Biochemist: What surface does the binder cover? The target is a bacterial CHRD domain-containing protein, and the binder is a 72-residue minibinder.

The target sequence is MTRAHFCLASFALFCGTAQASILLTANLTNAGENPPTHPTLVSGAPRPASFGTATFLINDAMTSMTFTATIFNIDFTGTQSVDTNDNLVAAHIHAAALVTPTTNAPVVWGFFGSPFNDNNPNDVVITPFASGVGGTISGKWDAPEGNGTTLAAQLPNILSGNSYINFHTNQFGGGEIRGALVVAPEPATCWLIGGAAVALMLRRRRAA

The starting binder is MKKLKNLKERYSVSDRIEIEYSDDNPYFYEDEYINIYDKKTDEMLGAINLQYVKYLEDAIKLIKKYIKEGKL

In silico complex, binder last:
């Protein structure tokens, strides 16, 4: 069933994997936030730019999305730096029908601070860097979870490029870094179809 | 010209779309927004920061542009 389900969504050009999941990635930057952010210390002097990467895996049954994010120059604990402007206060996935570089979307799933929606069950793991500022955070958006919504209700927005992940700090309550969730090409090799043809088809499916 | 921050209730842009001024979102708290809703489902379709648009006429033009582009 799992293999058949993803194979039904896959065309004949994808052959040979048992996996029917969907991989997405996000690159989070200050410039990606809306409005774009320019981090400063409490004193007003510049802070290092903050940034991160995240990967997401929607299982083949489309009943969960797991993720791992690695974030740099945002203080996960309140003690990785002496300055308080970089203290993490919340982190979420946002989605809506209208997502552009100059628009915002409502919180659809929260995994740090408020709202917190990773609660059926709670499987968030937070690992601050042993040295330096930042850390990793991982979790799983289970099917019934959501901020007034569900994973199933938001999958159309996510798969069409109308979602983002962001991290909110003391300095930037509206968000410090943001990255859109983008469907990544599955590294499935279909040698019936040349690699270039598969890559061109996958590039055509990626939203700009 | 009507300022968006003076809207006291939702304003209908089309048969499907209405907008609302907001300064009371915990994750947008320091900023003012125009929230965009589907009139039938009450689903929030997105939000525009008032730094990009201050007047009702301009918000309507922008939203109608998004409708024409198929984004709304």
């Amino acid at each position: 069933m799992t293999r058949a389900h993803f194979c039904l969504a896959s065309f004949a050009l994808f052959c040979g994997t048992a996996q029917a999941s969907i991989l997405l990635t996000a690159n989070l930057t200050n410039a990606g936030e809306n409005p774009p952010t320019h981090p400063t210390l409490v004193s007003g002097a510049p802070r290092p730019a903050s940034f991160g990467t995240a990967t997401f895996l929607i299982n083949d049954a489309m009943t969960s999305m797991t993720f791992t994010a690695t974030i740099f120059n945002i203080d996960f604990t309140g003690t990785q730096s002496v300055d308080t402007n970089d203290n993490l206060v919340a982190a979420h996935i946002h989605a809506a029908a209208l997502v552009t570089p100059t628009t915002n979307a409502p919180v659809v799933w929260g995994f740090f601070g408020s709202p917190f929606n990773d609660n059926n069950p709670n499987d968030v793991v937070i690992t601050p860097f042993a040295s330096g500022v930042g850390g990793t955070i991982s979790g799983k958006w289970d099917a019934p979870e959501g901020n007034g919504t569900t994973l199933a209700a938001q999958l159309p927005n996510i798969l069409s490029g109308n979602s983002y992940i962001n991290f909110h700090t003391n300095q930037f309550g509206g968000g410090e870094i943001r990255g859109a969730l983008v469907v990544a090409p599955e590294p499935a090799t279909c040698w019936l179809i040349g690699g270039a043809a598969v890559a061109l088809m996958l590039r055509r499916r990626r939203a700009a | 010209m009507k300022k968006l921050k003076n809207l006291k209730e939702r304003y209908s842009v089309s048969d499907r779309i209405e907008i609302e001024y907001s300064d009371d979102n915990p994750y947008f708290y320091e900023d003012e927004y125009i929230n965009i809703y589907d009139k039938k489902t009450d689903e929030m379709l997105g939000a525009i920061n008032l730094q990009y648009v201050k007047y009702l006429e301009d918000a309507i033009k922008l939203i109608k542009k998004y409708i024409k582009e198929g984004k709304l």

Structural biologist: It covers mostly loops, especially the target's stretch from Ala97 to Val107, along with Asn34, Pro35 and a patch around His92, Ser114, Pro115 and His168. The binder's fourth strand makes backbone hydrogen bonds to Ala97, Leu98 and Asn104. All the structures and binding effects here are computed, not measured.

Biochemist: Take the binder's Met44 to Tyr, in a loop, with Tyr66 to Leu, in the helix. What happens?

Structural biologist: Predicted affinity falls sharply. In the starting design, our incumbent, Met44 rests on the target's Pro106, and Tyr66 on its Leu98 and Thr100. The variant cannot be placed reliably. A rigid ring may fit poorly where methionine can flex, or leucine may cover too little surface, but I cannot separate the two.

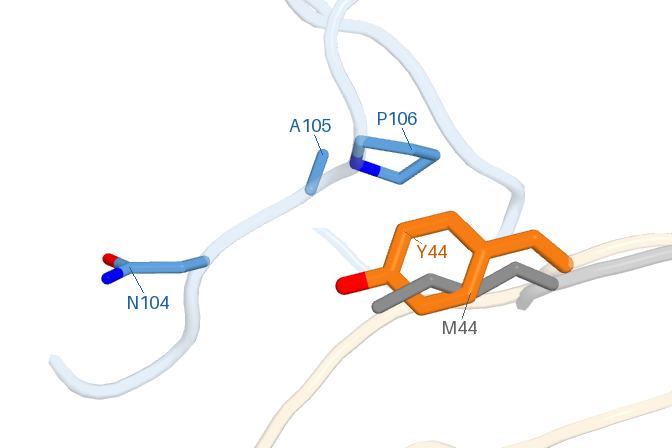
Met44 to Tyr, overlaid on the earlier pose near Asn104, Ala105 and Pro106, with the old side chain gray, the new one orange and target residues blue. The close-ups each come from a single predicted structure, whose polar contacts are dashed; the text counts only contacts that most of the models share.

Biochemist: What about Leu45 to Glu, on the fourth strand, with Leu72 to Arg, at the C-terminus?

Structural biologist: The predicted effect is strongly negative. Leu45 lies against the target's Ala97, and Leu72 against its Leu98. Both substitutions bring a charge to a nonpolar contact, which may explain why no dependable binding mode emerges.

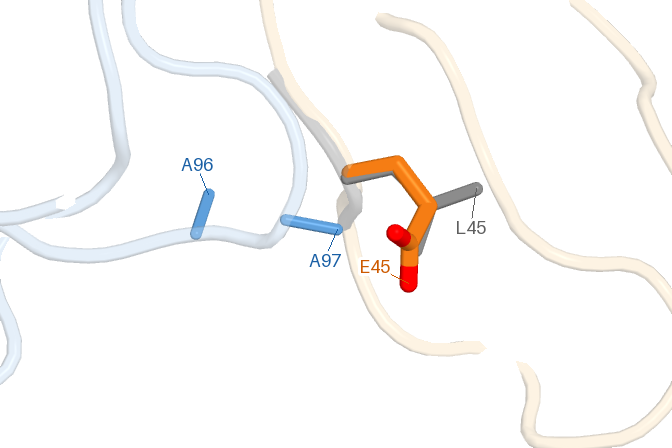
Leu45 to Glu, overlaid on the earlier pose beside the target's Ala96 and Ala97.

Biochemist: And Met44 to Arg with Lys71 to Ala, both in loops?

Structural biologist: That pair is expected to hurt badly. Arginine puts a charge where methionine meets the target's Pro106, and alanine removes the long chain that Lys71 lays against its Leu98. Either could matter, and the variant's position is too uncertain to show new contacts.

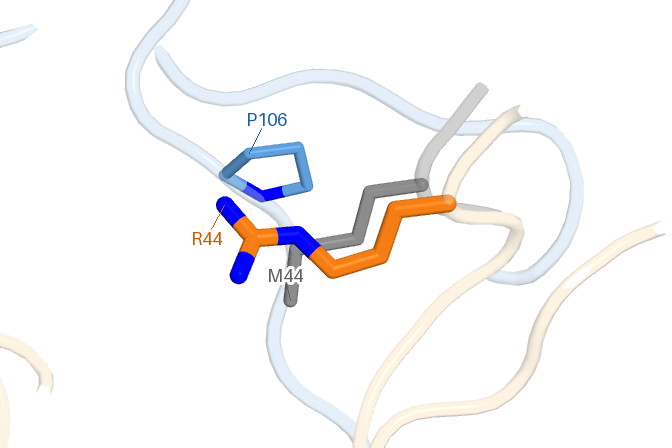
Met44 to Arg, with the target's Pro106.

Biochemist: Suppose the tail has Lys71 to Gln and Leu72 to Phe.

Structural biologist: Predicted affinity decreases. Both new side chains still reach the target's Leu98, but the binder's Tyr33 loses its hydrogen bond to Asn104. Perhaps a differently shaped tail shifts the fit elsewhere.

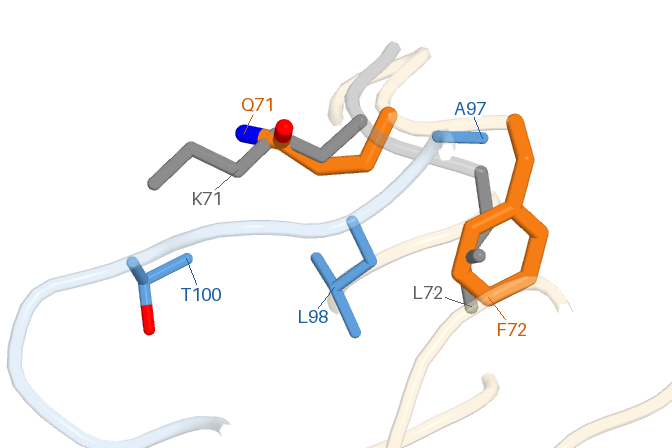
Lys71 to Gln and Leu72 to Phe, near the target's Ala97, Leu98 and Thr100.

Biochemist: What does Leu45 to Arg do by itself?

Structural biologist: It is predicted to destabilize the complex. Arginine keeps the backbone hydrogen bonds to the target's Ala97 and Leu98 and still touches Ala97, while the binder's Tyr27 loses its bond to the Ser114 backbone. I infer that backbone pairing is not the whole story, and that a compact nonpolar side chain suits this spot better than a charged one.

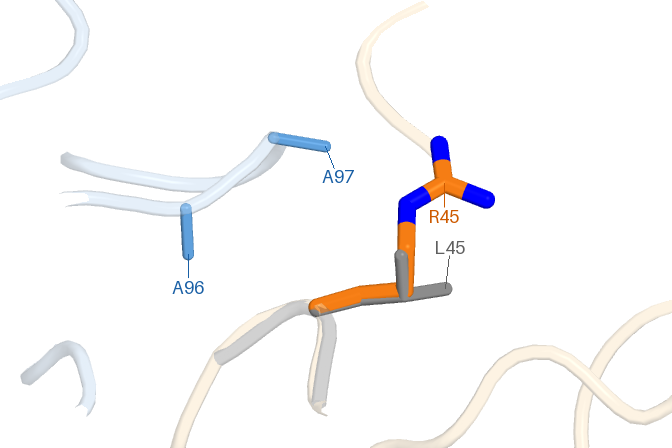
Leu45 to Arg, beside the target's Ala96 and Ala97.

Biochemist: How about Phe28 to His, in a loop, with Leu72 to Tyr?

Structural biologist: Predicted affinity falls a long way. Histidine offers the target's Asn104 a smaller, more polar ring, and tyrosine offers its Leu98 a bulkier group. Without a credible model of the complex, this variant does not tell me which is responsible.

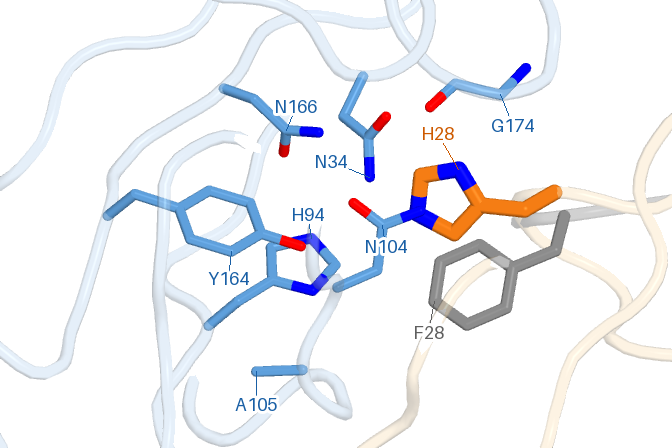
Phe28 to His, among target residues including Asn34, His94, Asn104 and Ala105.

Biochemist: And Tyr27 to Phe, in that same loop, with Tyr66 to Trp?

Structural biologist: The predicted effect is negative. Tyr27 sits among the target's His92, Val107, Ser114, Pro115 and His168, hydrogen bonding to the Ser114 backbone. Phenylalanine lacks the hydroxyl and lies against Pro106 instead. Trp66 keeps Leu98 but trades Thr100 for Thr103. Both sites rearrange, so either could be the cause.

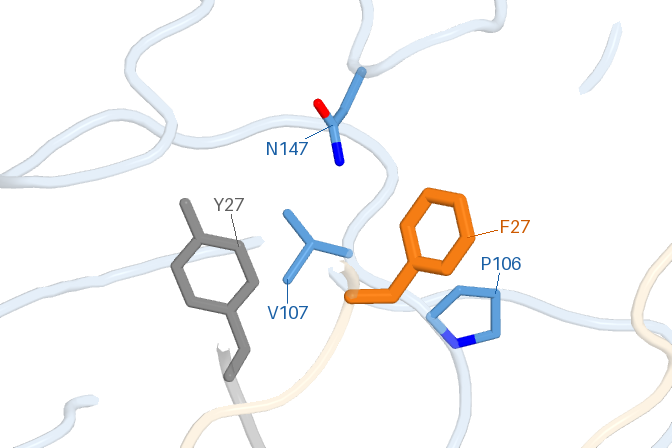
Tyr27 to Phe, with the old binder overlaid on the new pose, near the target's Pro106, Val107 and Asn147.

Biochemist: What follows from Pro26 to Lys and Glu43 to Gln, both in loops?

Structural biologist: Together they are expected to hurt. Pro26 has no consistent partner, Glu43 only grazes the target's Asn157, and neither replacement makes a lasting contact. However, the binder's Tyr27 loses touch with His92 and Ser114. Proline restricts the backbone, so replacing it might loosen the loop, though Gln43 could also contribute.

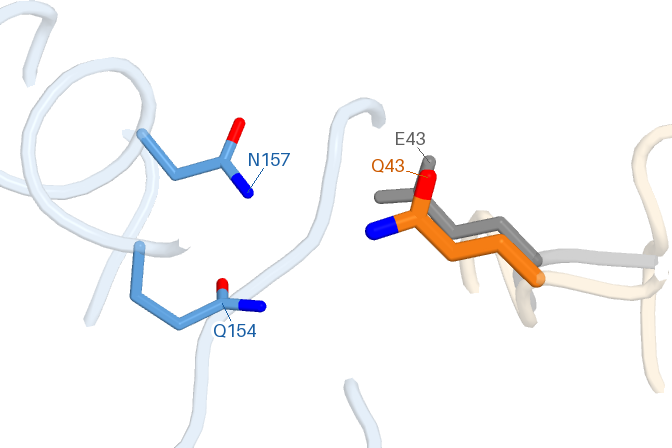
Glu43 to Gln, near the target's Gln154 and Asn157.

Biochemist: What about Leu72 to Tyr alone?

Structural biologist: Predicted affinity decreases steeply. The leucine against the target's Leu98 is gone, and the variant finds no convincing placement. A large ring with a polar tip seems ill suited here. This substitution could account for the earlier result with His28, leaving histidine's own effect unknown.

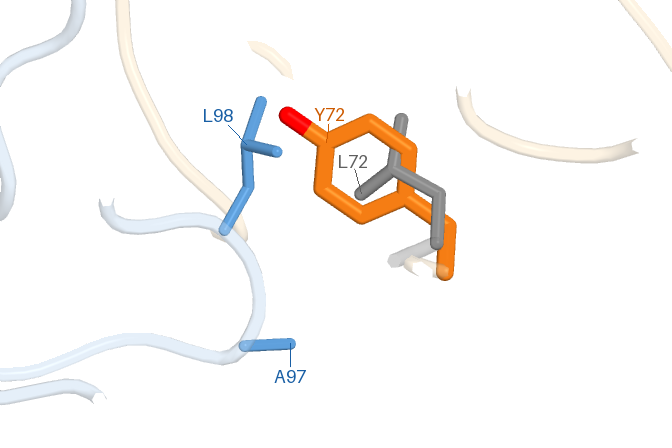
Leu72 to Tyr, overlaid on the earlier pose beside the target's Ala97 and Leu98.

Biochemist: And Phe28 to Tyr?

Structural biologist: Predicted affinity is about the same. The ring stays against the target's Asn104 and gains a hydrogen bond to the Ala105 backbone. That bond may merely repay the cost of taking a polar group out of water. The incumbent keeps Phe28.

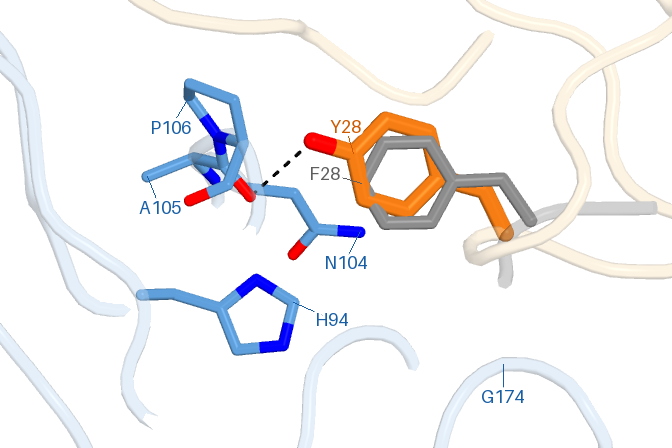
Phe28 to Tyr, near the target's His94, Asn104, Ala105 and Pro106.

Biochemist: How does Ala47 to Tyr, on the fourth strand, fare?

Structural biologist: The predicted effect is roughly neutral. The backbone bond to the target's Asn104 survives, and the new ring covers Asn104 and Ala105. The binder's Ile48 picks up Thr103, but its Phe28 leaves Asn104 for Gly173 and Gly174, and its Tyr33 loses Asn104 altogether. The gains and losses appear to cancel, and Ala47 stays.

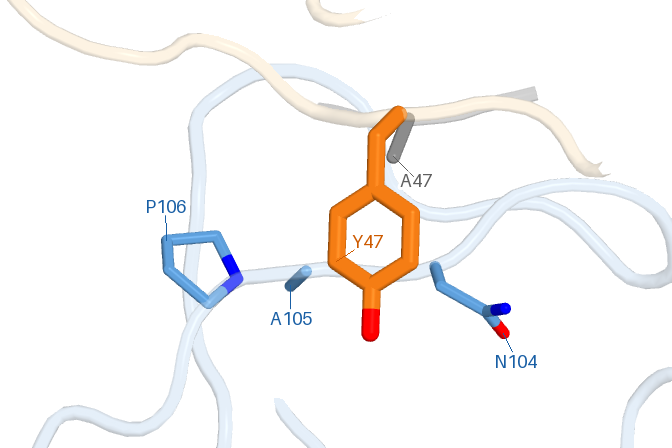
Ala47 to Tyr, with the target's Asn104, Ala105 and Pro106.

Biochemist: What about Leu72 to Phe alone?

Structural biologist: It is expected to hurt, though less than tyrosine. Phenylalanine still meets the target's Leu98, so the contacts do not explain the loss. Since both rings do worse than leucine, I suspect shape matters as well as hydrophobicity. This could also account for the earlier result with Gln71.

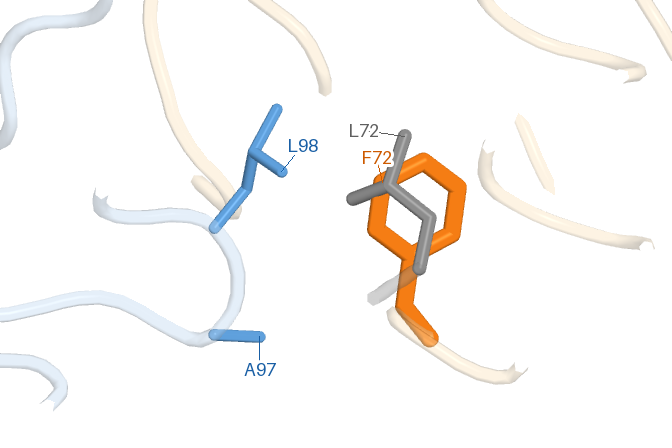
Leu72 to Phe, beside the target's Ala97 and Leu98.

Biochemist: Take Tyr27 to Asp with Tyr33 to Phe, on the third strand.

Structural biologist: Predicted affinity rises, and this variant becomes the incumbent. Asp27 gives up the target's His92, Ser114, Pro115 and His168, touching Pro106 and Val107 and hydrogen bonding to the Val107 backbone. Phe33 stays against Asn104 without tyrosine's hydrogen bond. A short carboxylate can suit an exposed backbone amide, and the hydroxyl at 33 may be dispensable, but neither substitution can claim the gain alone.

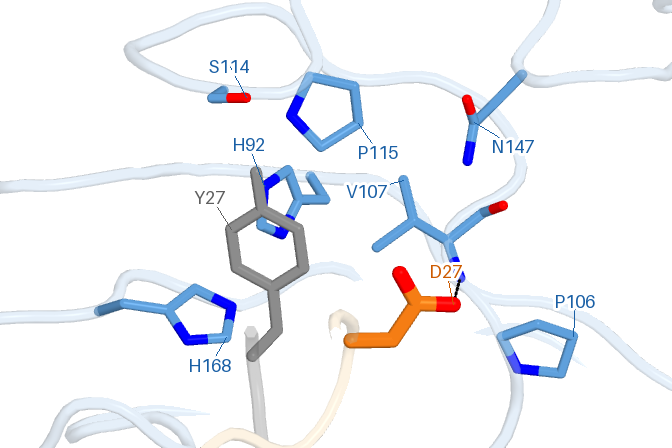
Tyr27 to Asp, among target residues including His92, Pro106, Val107 and Ser114.

Biochemist: With those two in place, what does Tyr29 to Gly do in the loop?

Structural biologist: It is predicted to stabilize the complex further, so it is carried forward too. Tyr29 leans on the target's Gly173, whereas glycine only brushes Gly173 and Gly174. The binder's Asp27 also loses its bond to Val107, and its Tyr52 loses some packing against Asn34. Those contacts do not explain a gain. Glycine may relieve crowding or permit a more comfortable loop conformation.

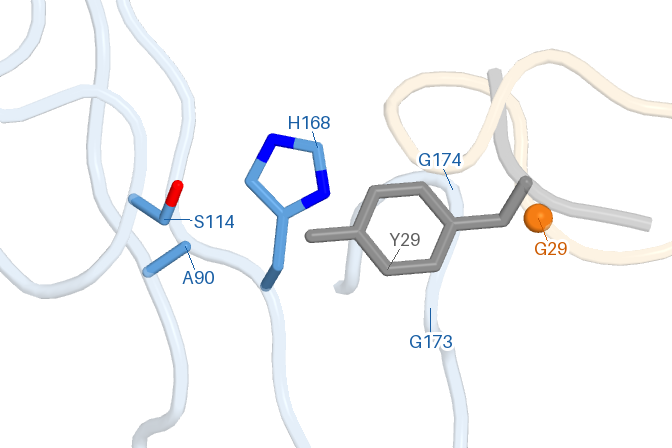
Tyr29 to Gly, near the target's His168, Gly173 and Gly174.

Biochemist: And Glu43 to Gln with Leu72 to Gln?

Structural biologist: Predicted affinity falls heavily. Glu43 has no regular partner in the incumbent, while Leu72 lies against the target's Leu98, and the variant has no trustworthy bound arrangement. I suspect the polar amide at 72, although Gln43 appears in an earlier losing pair and cannot be cleared.

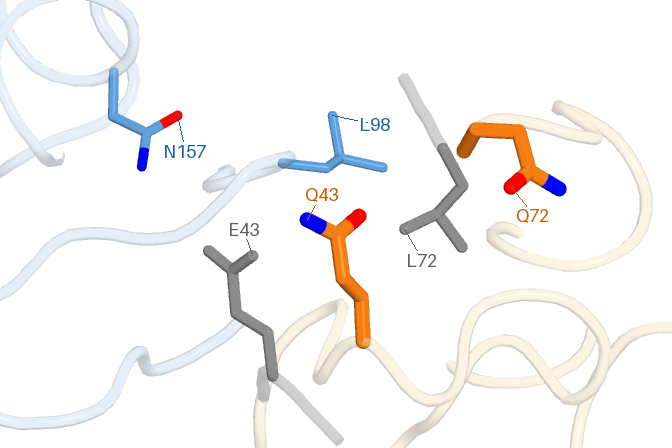
Leu72 to Gln and Glu43 to Gln, with the target's Leu98 and Asn157.

Biochemist: What happens with Tyr52 to Ser, in the loop after the fourth strand?

Structural biologist: Predicted affinity hardly moves. Tyrosine hydrogen bonds to the target's Asn34 and touches Thr102, and serine holds on to neither. Those contacts apparently add little net benefit. The incumbent retains Tyr52.

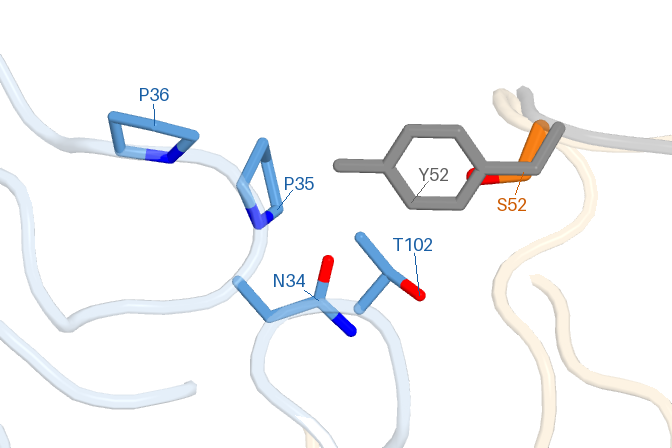
Tyr52 to Ser, near the target's Asn34, Pro35 and Thr102.

Biochemist: How about Leu62 to Lys and Tyr66 to Phe, both in the helix?

Structural biologist: The pair is expected to make little difference, and the incumbent stands. Neither residue at 62 engages the target consistently, and Phe66 meets its Leu98 just as tyrosine does. That suggests the hydroxyl is not needed for this nonpolar contact.

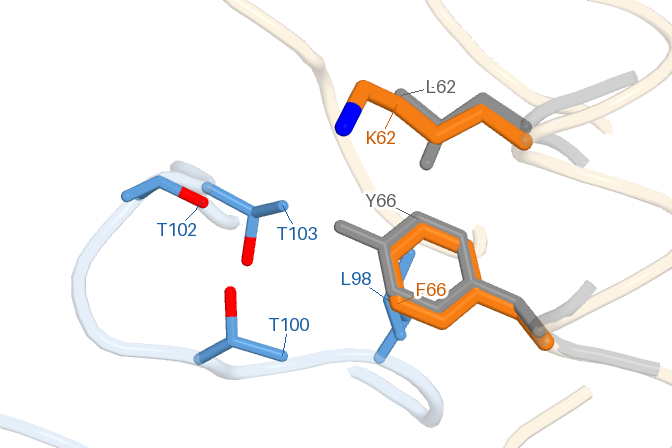
Tyr66 to Phe and Leu62 to Lys, with the target's Leu98, Thr100, Thr102 and Thr103.

Biochemist: And Asp27 to Tyr with Gln51 to Glu, both in loops?

Structural biologist: The predicted effect is close to neutral, so neither is kept. Aspartate now touches only the target's Val107, and tyrosine adds His92, Ser114 and Pro115. Gln51 skims Asn34 and Pro35, and glutamate skims just Pro35. Unless the two substitutions offset each other, aspartate is not essential in this background.

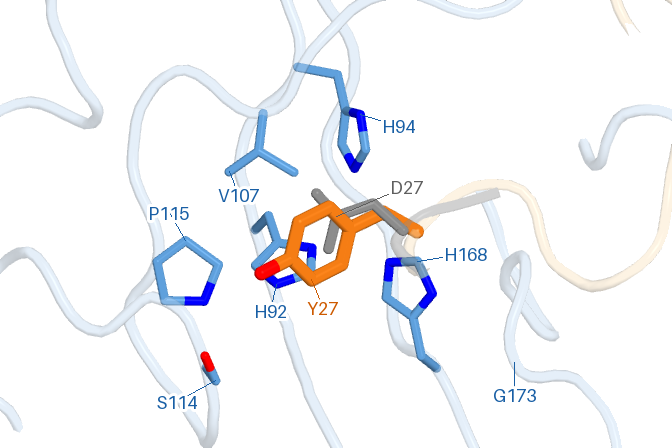
Asp27 to Tyr, among target residues including His92, Val107, Ser114 and Pro115.

Biochemist: Which design comes out best overall?

Structural biologist: The one combining Tyr27 to Asp, Tyr29 to Gly and Tyr33 to Phe. Its predicted affinity is far above that of the start, and its interface is modelled with confidence.

Its sequence is MKKLKNLKERYSVSDRIEIEYSDDNPDFGEDEFINIYDKKTDEMLGAINLQYVKYLEDAIKLIKKYIKEGKL

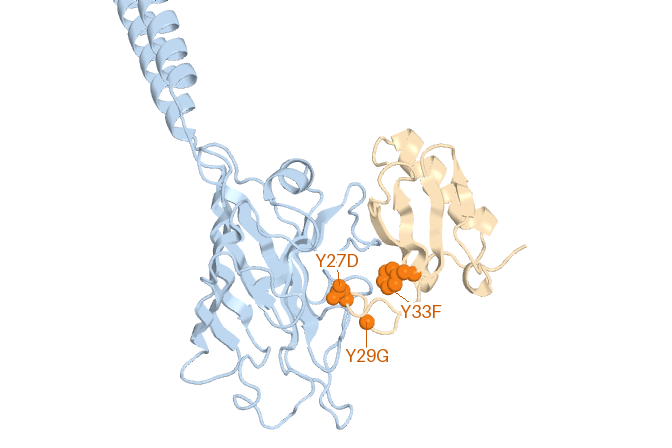
The whole final complex, with the target pale blue, the binder pale orange and the side chains that differ from the start as orange spheres.

Biochemist: So what does this target want from a binder?

Structural biologist: The predictions favor a strand whose backbone pairs with the target's Ala97, Leu98 and Asn104, here through binder positions 45 and 47, with leucine at 45 covering Ala97. Around the target's Leu98 they favor leucine at 72 and tyrosine or phenylalanine at 66, with Lys71 alongside. Aromatic rings at 28 and 33 flank Asn104. Met44 on Pro106 looks worth keeping, though its replacements only appear in pairs.

In the binder's loop, they favor glycine over tyrosine at 29, while 27 seems to accept aspartate or tyrosine next to Val107. Position 52 tolerates a small side chain. They argue against charge at 45, and against rings and probably polar groups at 72. Extra contacts alone are a poor guide, since neither the added hydrogen bond at 28 nor the added ring at 47 raises predicted affinity.